# Fitting a nanobody to a molybdopterin synthase sulfur carrier subunit

How does a binder grip a surface where nonpolar side chains sit among charged ones? That is the problem posed by a largely helical site on the molybdopterin synthase sulfur carrier subunit from Actinomycetes. Covering nonpolar groups is usually favorable, but burying a charge without a partner is costly.

The target sequence: MSVTLRYFAAAAEAAGRPEERLDLPADTTLASLREQLAGRDLEMARIVPICSFLVNSVSTPADSLTPLTDGDAVDVLPPFAGG

The starting nanobody: QVKLQQSGGGLVQPGGSLRLSCAASESISGFYLMGWYRQAPGNQRELVATILSFGKALYADSVKGRFTISRDNAKNTVYLQMNNLEPGDTAVYYCNLHLVLRGGRYEDYWGQGTQVTVSS

All structures and outcomes here are computed predictions, untested by experiment. Residues are numbered sequentially along each chain, not by an antibody scheme.

At the start, the binder's CDR1 loop meets target Arg34, Glu35, Ala45 and Pro49. CDR2 covers target Glu35, Ala38, Gly39, Asp41 and Leu42, while CDR3 reaches target Pro49 and Ile50. Framework Leu47 lies against target Leu42 and Arg46. Each mutant is made from the best design so far and compared with it.

## L58Y and Y59F

Would the mutant with L58Y and Y59F be preferred over the starting design? No, it is predicted to bind far worse.

In CDR2, Leu58 rests against target Gly39, Asp41 and Leu42, and Tyr59 grazes that same leucine. The mutant has no reliable placement on the target. A ring at position 58 may crowd the surface, but the loss of the hydroxyl at 59 could also matter.

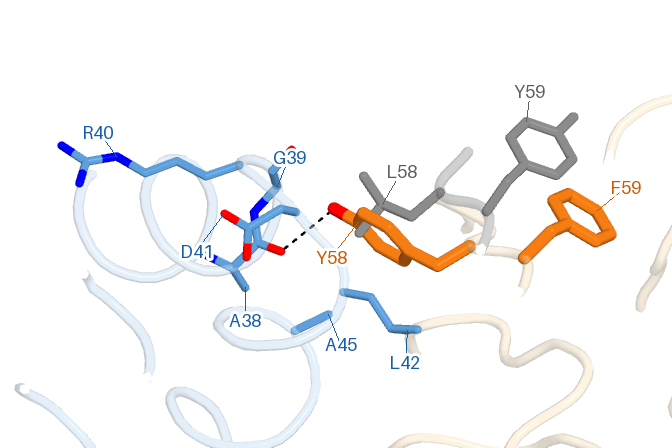
L58Y and Y59F near target Gly39, Asp41 and Leu42, with old side chains gray, new ones orange and target residues blue. Throughout, dashed lines are the polar contacts of just the one model drawn; the text goes by what most predictions agree on, which may be fewer bonds.

## T50W and K56N

Is the mutant with T50W and K56N worse at binding? Yes, it is predicted to be much worse.

Binder Thr50 only brushes target Leu42, and Lys56 lies over target Gly39. With both CDR2 edits, no dependable complex emerges. Tryptophan may need more room than threonine leaves, though its effect cannot be separated from the asparagine's.

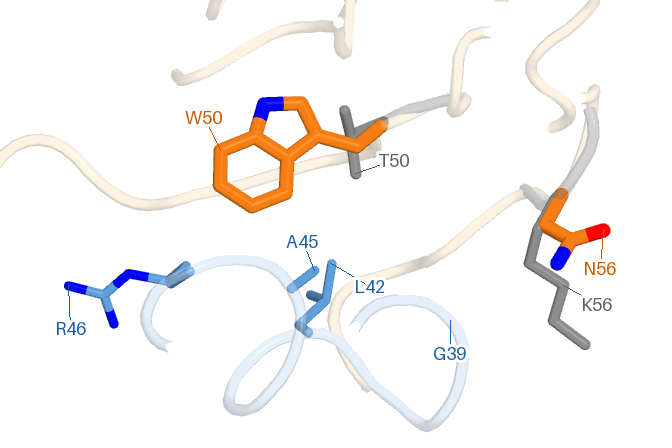
T50W and K56N, overlaid on the earlier design's pose, near target Gly39, Leu42, Ala45 and Arg46.

## Y59G and Y106N

Do Y59G and Y106N enhance affinity? Yes, predicted affinity is greatly enhanced, and both edits are carried forward.

Binder Gly59 stays at the fringe of target Leu42, and Asn106 in CDR3 meets target Ile50, just as the two tyrosines do. These contacts do not explain the gain, and neither edit can be credited alone.

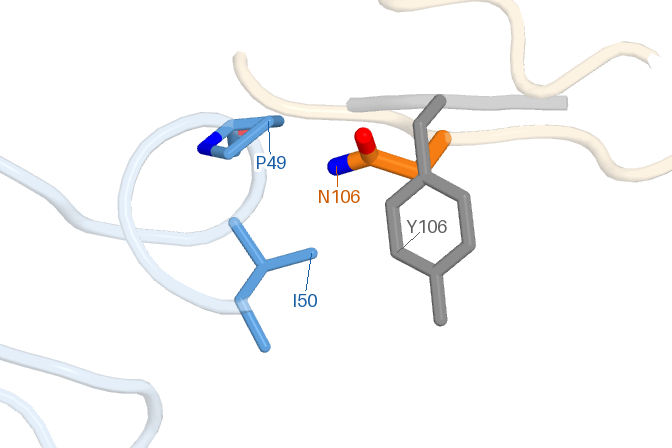
Y106N beside target Pro49 and Ile50.

## H98F

Is H98F bad news for binding? No, it is good news: predicted binding improves, and this mutant becomes the best design so far.

His98 in CDR3 skims target Pro49 and Ile50, whereas Phe98 settles against target Arg46. An aromatic face suits both arginine's hydrocarbon stem and its flat charged tip, which may explain the gain.

The binder also repositions. Its Tyr32 picks up target Pro49, framework Tyr37 reaches target Leu42, and Phe54 adds target Ala38. Binder Phe31 lets go of target Arg34, Glu35 and Pro49.

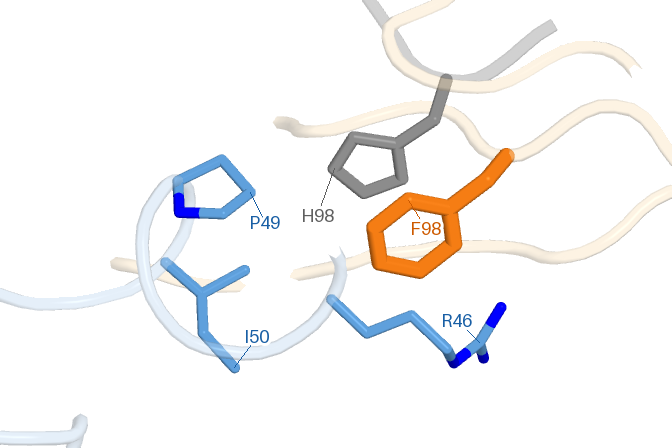
H98F near target Arg46, Pro49 and Ile50.

## K56V and N106Y

What is the net effect of K56V and N106Y? A gain in predicted binding, so both join Y59G and H98F in the best design so far.

Binder Val56 has less contact with target Gly39 than the lysine does, and Phe54 loses target Ala38. The restored Tyr106 lies against target Ile50, where a ring offers more nonpolar surface than asparagine. That could help, as could shedding the lysine's charge, but the pair leaves the cause open.

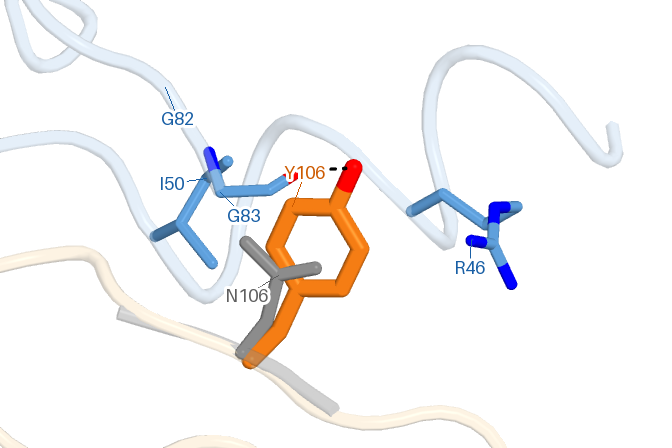
N106Y with target Arg46, Ile50, Gly82 and Gly83.

## Y32H and G104L

Is this a worse binder after Y32H and G104L? Yes, it is predicted to bind worse.

In CDR1, His32 fails to keep the tyrosine's hold on target Pro49. In CDR3, Gly104 lightly touches target Ile50 and Pro79, while Leu104 spreads over target Ile50, Cys51 and Ser52. Binder Phe31 gains target Ala38 and Pro49, and Leu52 gains target Ala45. These additions apparently do not repay the loss of either the tyrosine's contact or the glycine's flexibility.

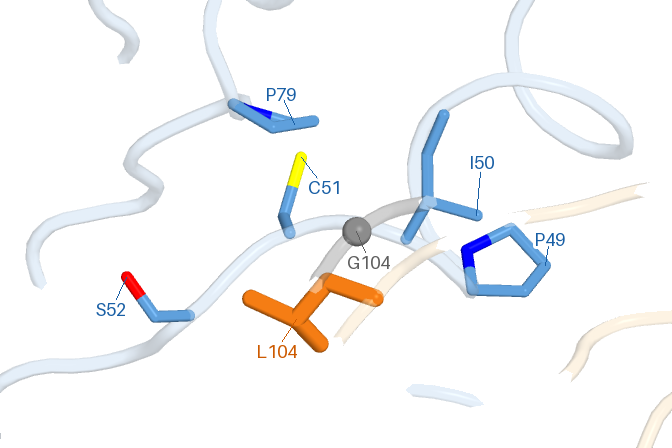
G104L near target Pro49, Ile50, Cys51, Ser52 and Pro79.

## L33Y and F98I

Would the mutant with L33Y and F98I be preferred? No, the best design so far is predicted to bind much better.

Binder Leu33 covers target Ala45, and Phe98 covers neighboring Arg46. The mutant cannot be placed with confidence. Tyrosine may be too bulky over the alanine, and isoleucine has no aromatic face to offer the arginine. Either could be responsible.

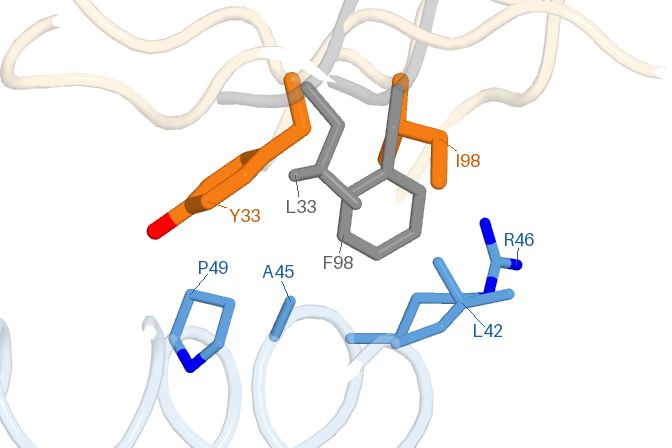
L33Y and F98I, overlaid on the earlier design's pose, near target Leu42, Ala45, Arg46 and Pro49.

## L52R

Is the L52R mutant worse at binding? Yes, far worse in the prediction.

Leu52 in CDR2 sits on the methyl group of target Ala38. With arginine there, the model finds no convincing arrangement. A long, charged side chain probably fits this small nonpolar spot poorly.

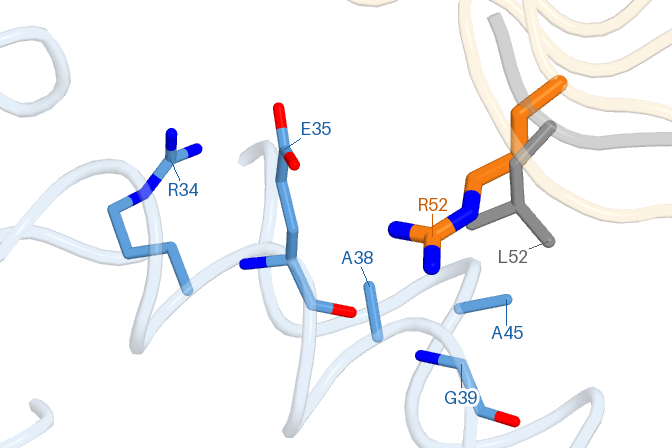
L52R, overlaid on the earlier design's pose, near target Glu35, Ala38, Gly39 and Ala45.

## L52Y and Y106W

Do L52Y and Y106W enhance affinity? No, predicted affinity is sharply diminished.

Both edits enlarge binder side chains that already touch the target, Leu52 at target Ala38 and Tyr106 at target Ile50. The resulting complex is too uncertain to read. Crowding at either place is plausible.

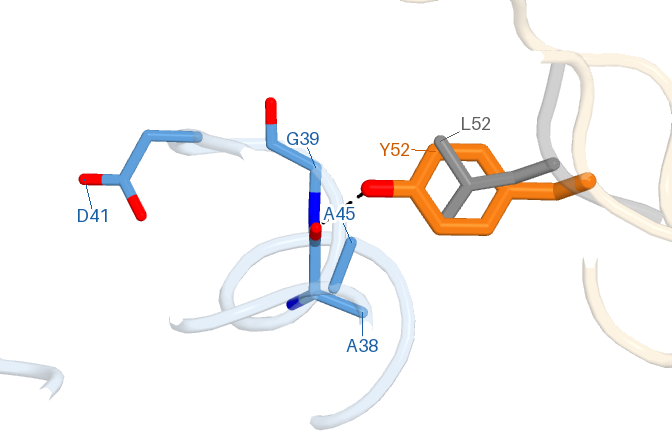
L52Y near target Ala38, Gly39, Asp41 and Ala45.

## L52G and V100Y

Are L52G and V100Y bad news for binding? Yes, the prediction is very bad news.

Glycine removes the binder side chain covering target Ala38, while tyrosine replaces the compact CDR3 valine against target Pro49. No trustworthy placement results. A gap at one spot, excess bulk at the other, or both could explain it.

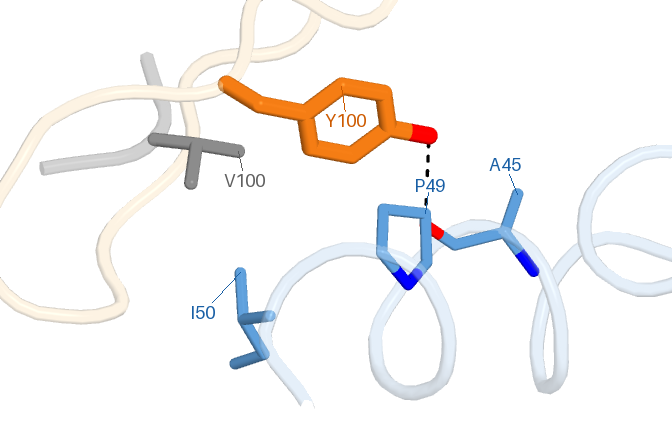
V100Y near target Ala45, Pro49 and Ile50.

## L58V and V100Y

What is the net effect of L58V and V100Y? A large loss in predicted binding.

Binder Val58 keeps the leucine's contact with target Asp41 and adds Gly39. Binder Tyr100 leaves target Pro49 for Ile50 and hydrogen-bonds to the backbone of target Arg46. As the binder moves, its Tyr37 also hydrogen-bonds to that arginine, Phe31 reaches target Pro49, and Leu52 reaches target Ala45.

However, binder Asp108 loses the salt bridge it makes with target Arg46 in the best design so far. Binder Tyr32 and Tyr106 also release target Pro49 and Ile50, respectively. The new hydrogen bonds seem a poor exchange.

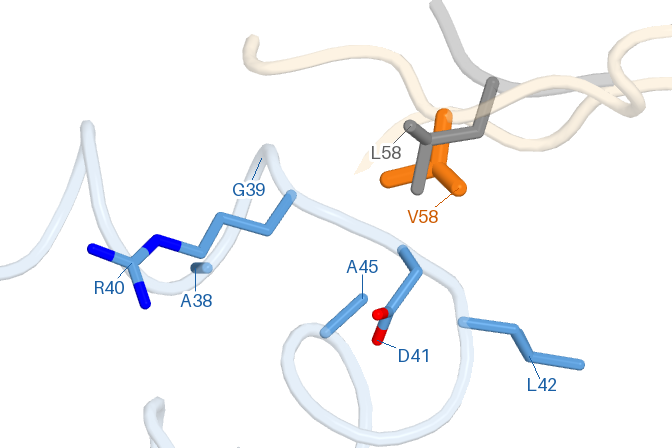
L58V near target Gly39, Arg40, Asp41 and Leu42.

## L52M

Is this a worse binder after L52M? Yes, predicted binding is weaker.

Binder Met52 keeps target Ala38 and extends to Gly39. Binder Phe31 gains target Ala38 and Pro49, while Tyr32 loses the proline. Methionine preserves nonpolar character, which may be why it costs less than arginine, but leucine's shorter, branched shape appears to fit better.

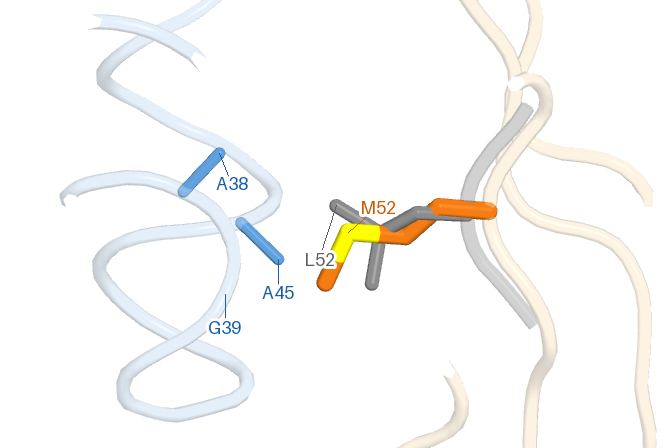
L52M near target Ala38, Gly39 and Ala45.

## L33I

Would the L33I mutant be preferred? No, the best design so far is strongly favored in predicted binding.

Binder Ile33 still meets target Ala45 and adds Arg46, but Phe31 replaces Tyr32 at target Pro49. Isoleucine branches closer to the backbone than leucine, which may disturb CDR1. Even an isomer can be a costly substitute.

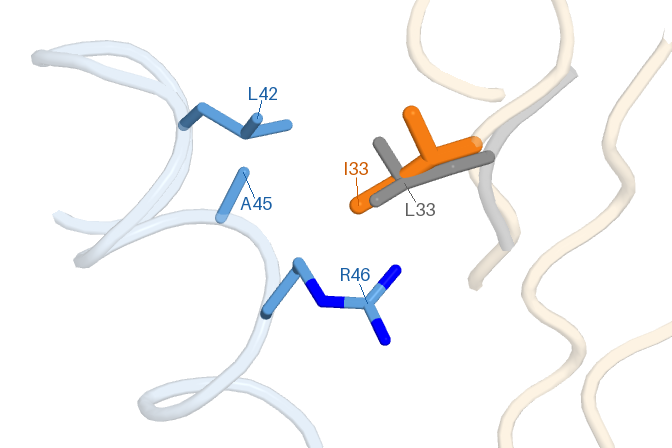
L33I near target Leu42, Ala45 and Arg46.

## G104L and D108Y

Is the mutant with G104L and D108Y worse at binding? Yes, by a wide predicted margin.

Binder Leu104 meets target Ser52, and Tyr108 makes no lasting contact in place of the salt bridge to target Arg46. The binder resettles, with its Phe31 on target Arg34 and Pro49 and its Leu47 on target Arg46. Binder Tyr32, Tyr37 and Phe98 lose their holds on the target. The missing charge pair is a likely contributor, although D108Y is not tested alone.

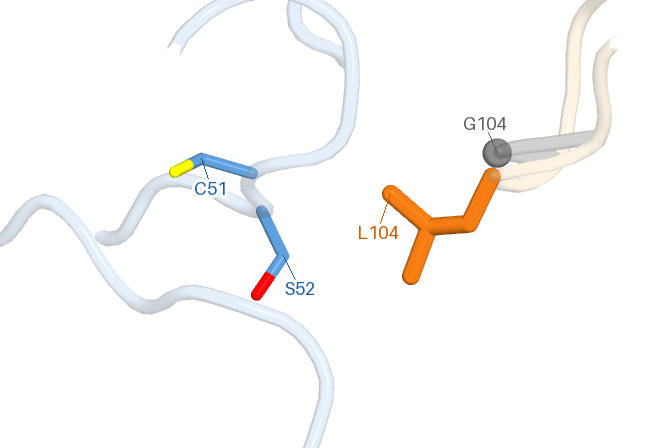
G104L near target Cys51 and Ser52, with the old binder overlaid on the new pose.

## L52M and N96R

Do L52M and N96R enhance affinity? No, predicted affinity falls steeply.

Binder Leu52 covers target Ala38, and Asn96 in CDR3 lies at the edge of target Arg46. This mutant has no credible placement. Since L52M alone costs less, N96R probably adds harm, perhaps by bringing a bulky positive group near the target's arginine.

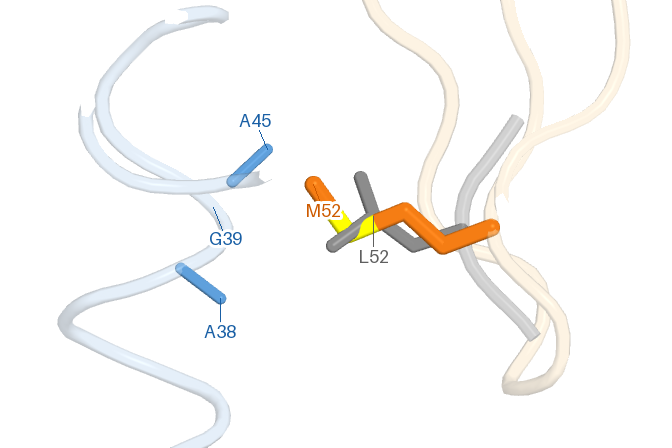
L52M, overlaid on the earlier design's pose, near target Ala38, Gly39 and Ala45.

## G104D

Is G104D bad news for binding? Yes, predicted binding suffers greatly.

Binder Asp104 presses against target Ile50 and Pro79, which glycine only grazes. Neither can pair with a carboxylate. Both mutants carrying leucine here also lose ground, so the loop may need glycine's small size or flexibility as well.

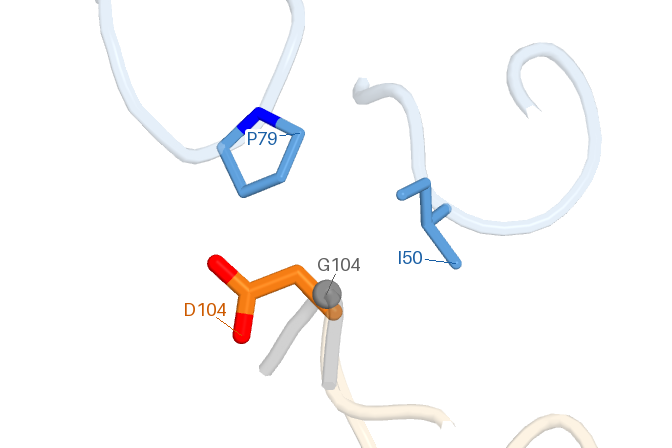
G104D beside target Ile50 and Pro79.

## F54E

What is the net effect of F54E? A large predicted loss in binding.

Like the phenylalanine in CDR2, Glu54 lies against target Glu35, but it trades a broad ring for a probably repulsive negative charge. The binder changes position, and its Phe31 returns to target Arg34, Glu35 and Pro49. Binder Tyr32, Tyr37 and Phe98 lose target Pro49, Leu42 and Arg46, respectively.

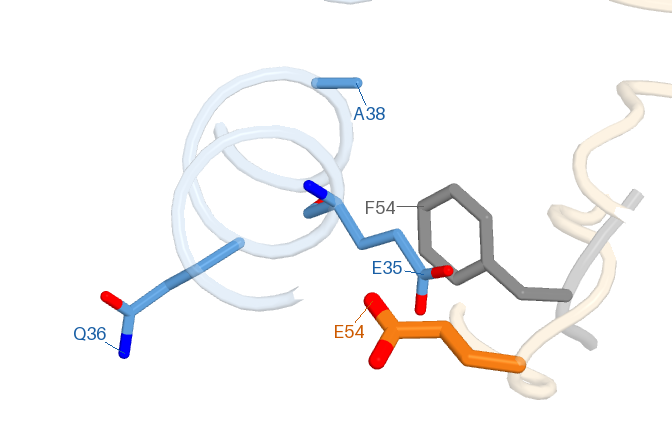
F54E near target Glu35, Gln36 and Ala38.

## Y32H and F54L

Is this a worse binder after Y32H and F54L? Yes, it is predicted to bind far worse.

Binder His32 keeps target Pro49 and Leu54 keeps target Glu35, so the contacts do not explain the loss. The smaller side chains may cover those partners less well.

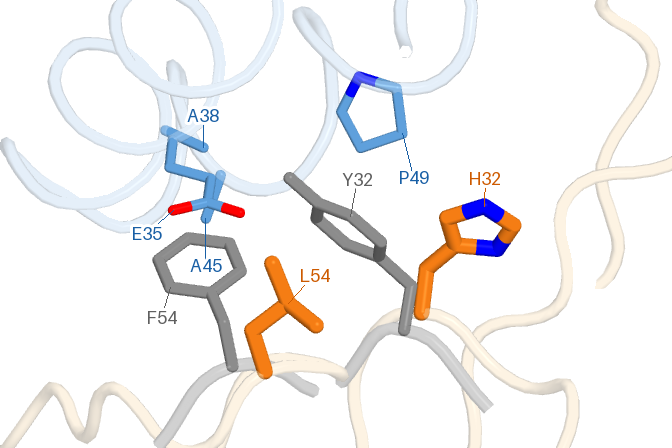
Y32H and F54L near target Glu35, Ala38, Ala45 and Pro49.

## What this target wants from a binder

The best design overall carries K56V, Y59G and H98F, with Tyr106 restored. It is predicted to bind far better than the start, through a confidently modelled interface.

Its sequence: QVKLQQSGGGLVQPGGSLRLSCAASESISGFYLMGWYRQAPGNQRELVATILSFGVALGADSVKGRFTISRDNAKNTVYLQMNNLEPGDTAVYYCNLFLVLRGGRYEDYWGQGTQVTVSS

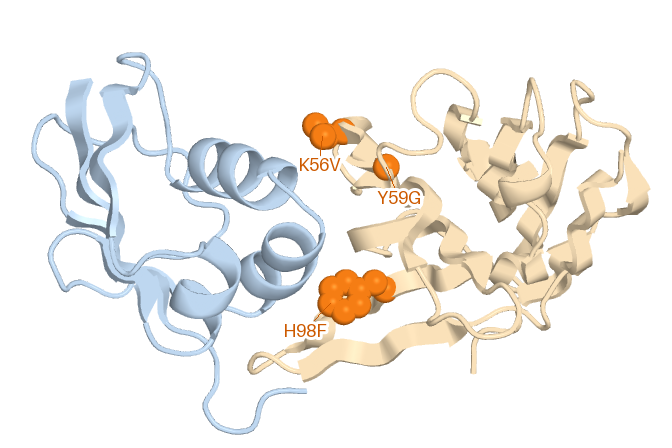
The final complex, with the target pale blue, the binder pale orange and side chains that differ from the start as orange spheres.

The predictions favor meeting target Arg46 with both an aromatic ring and a negative charge, from binder Phe98 and Asp108. They favor leucines at binder positions 33 and 52 over target Ala45 and Ala38, where even similar side chains fall short. Binder Phe54 supplies a broad, uncharged face for target Glu35.

Around these, binder Tyr32 and Val100 cover target Pro49, Tyr106 covers target Ile50, and Leu58 rests on target Asp41. Evidence for these four choices comes only from paired edits. Framework Tyr37 and Leu47 cover target Leu42, but neither is varied.

The predictions argue against negative charge at binder positions 54 and 104, arginine at 52 and probably 96, and, less certainly, extra bulk at 33, 50, 58 and 100. They favor keeping glycine at 104 and preserving a close fit over simply adding contacts.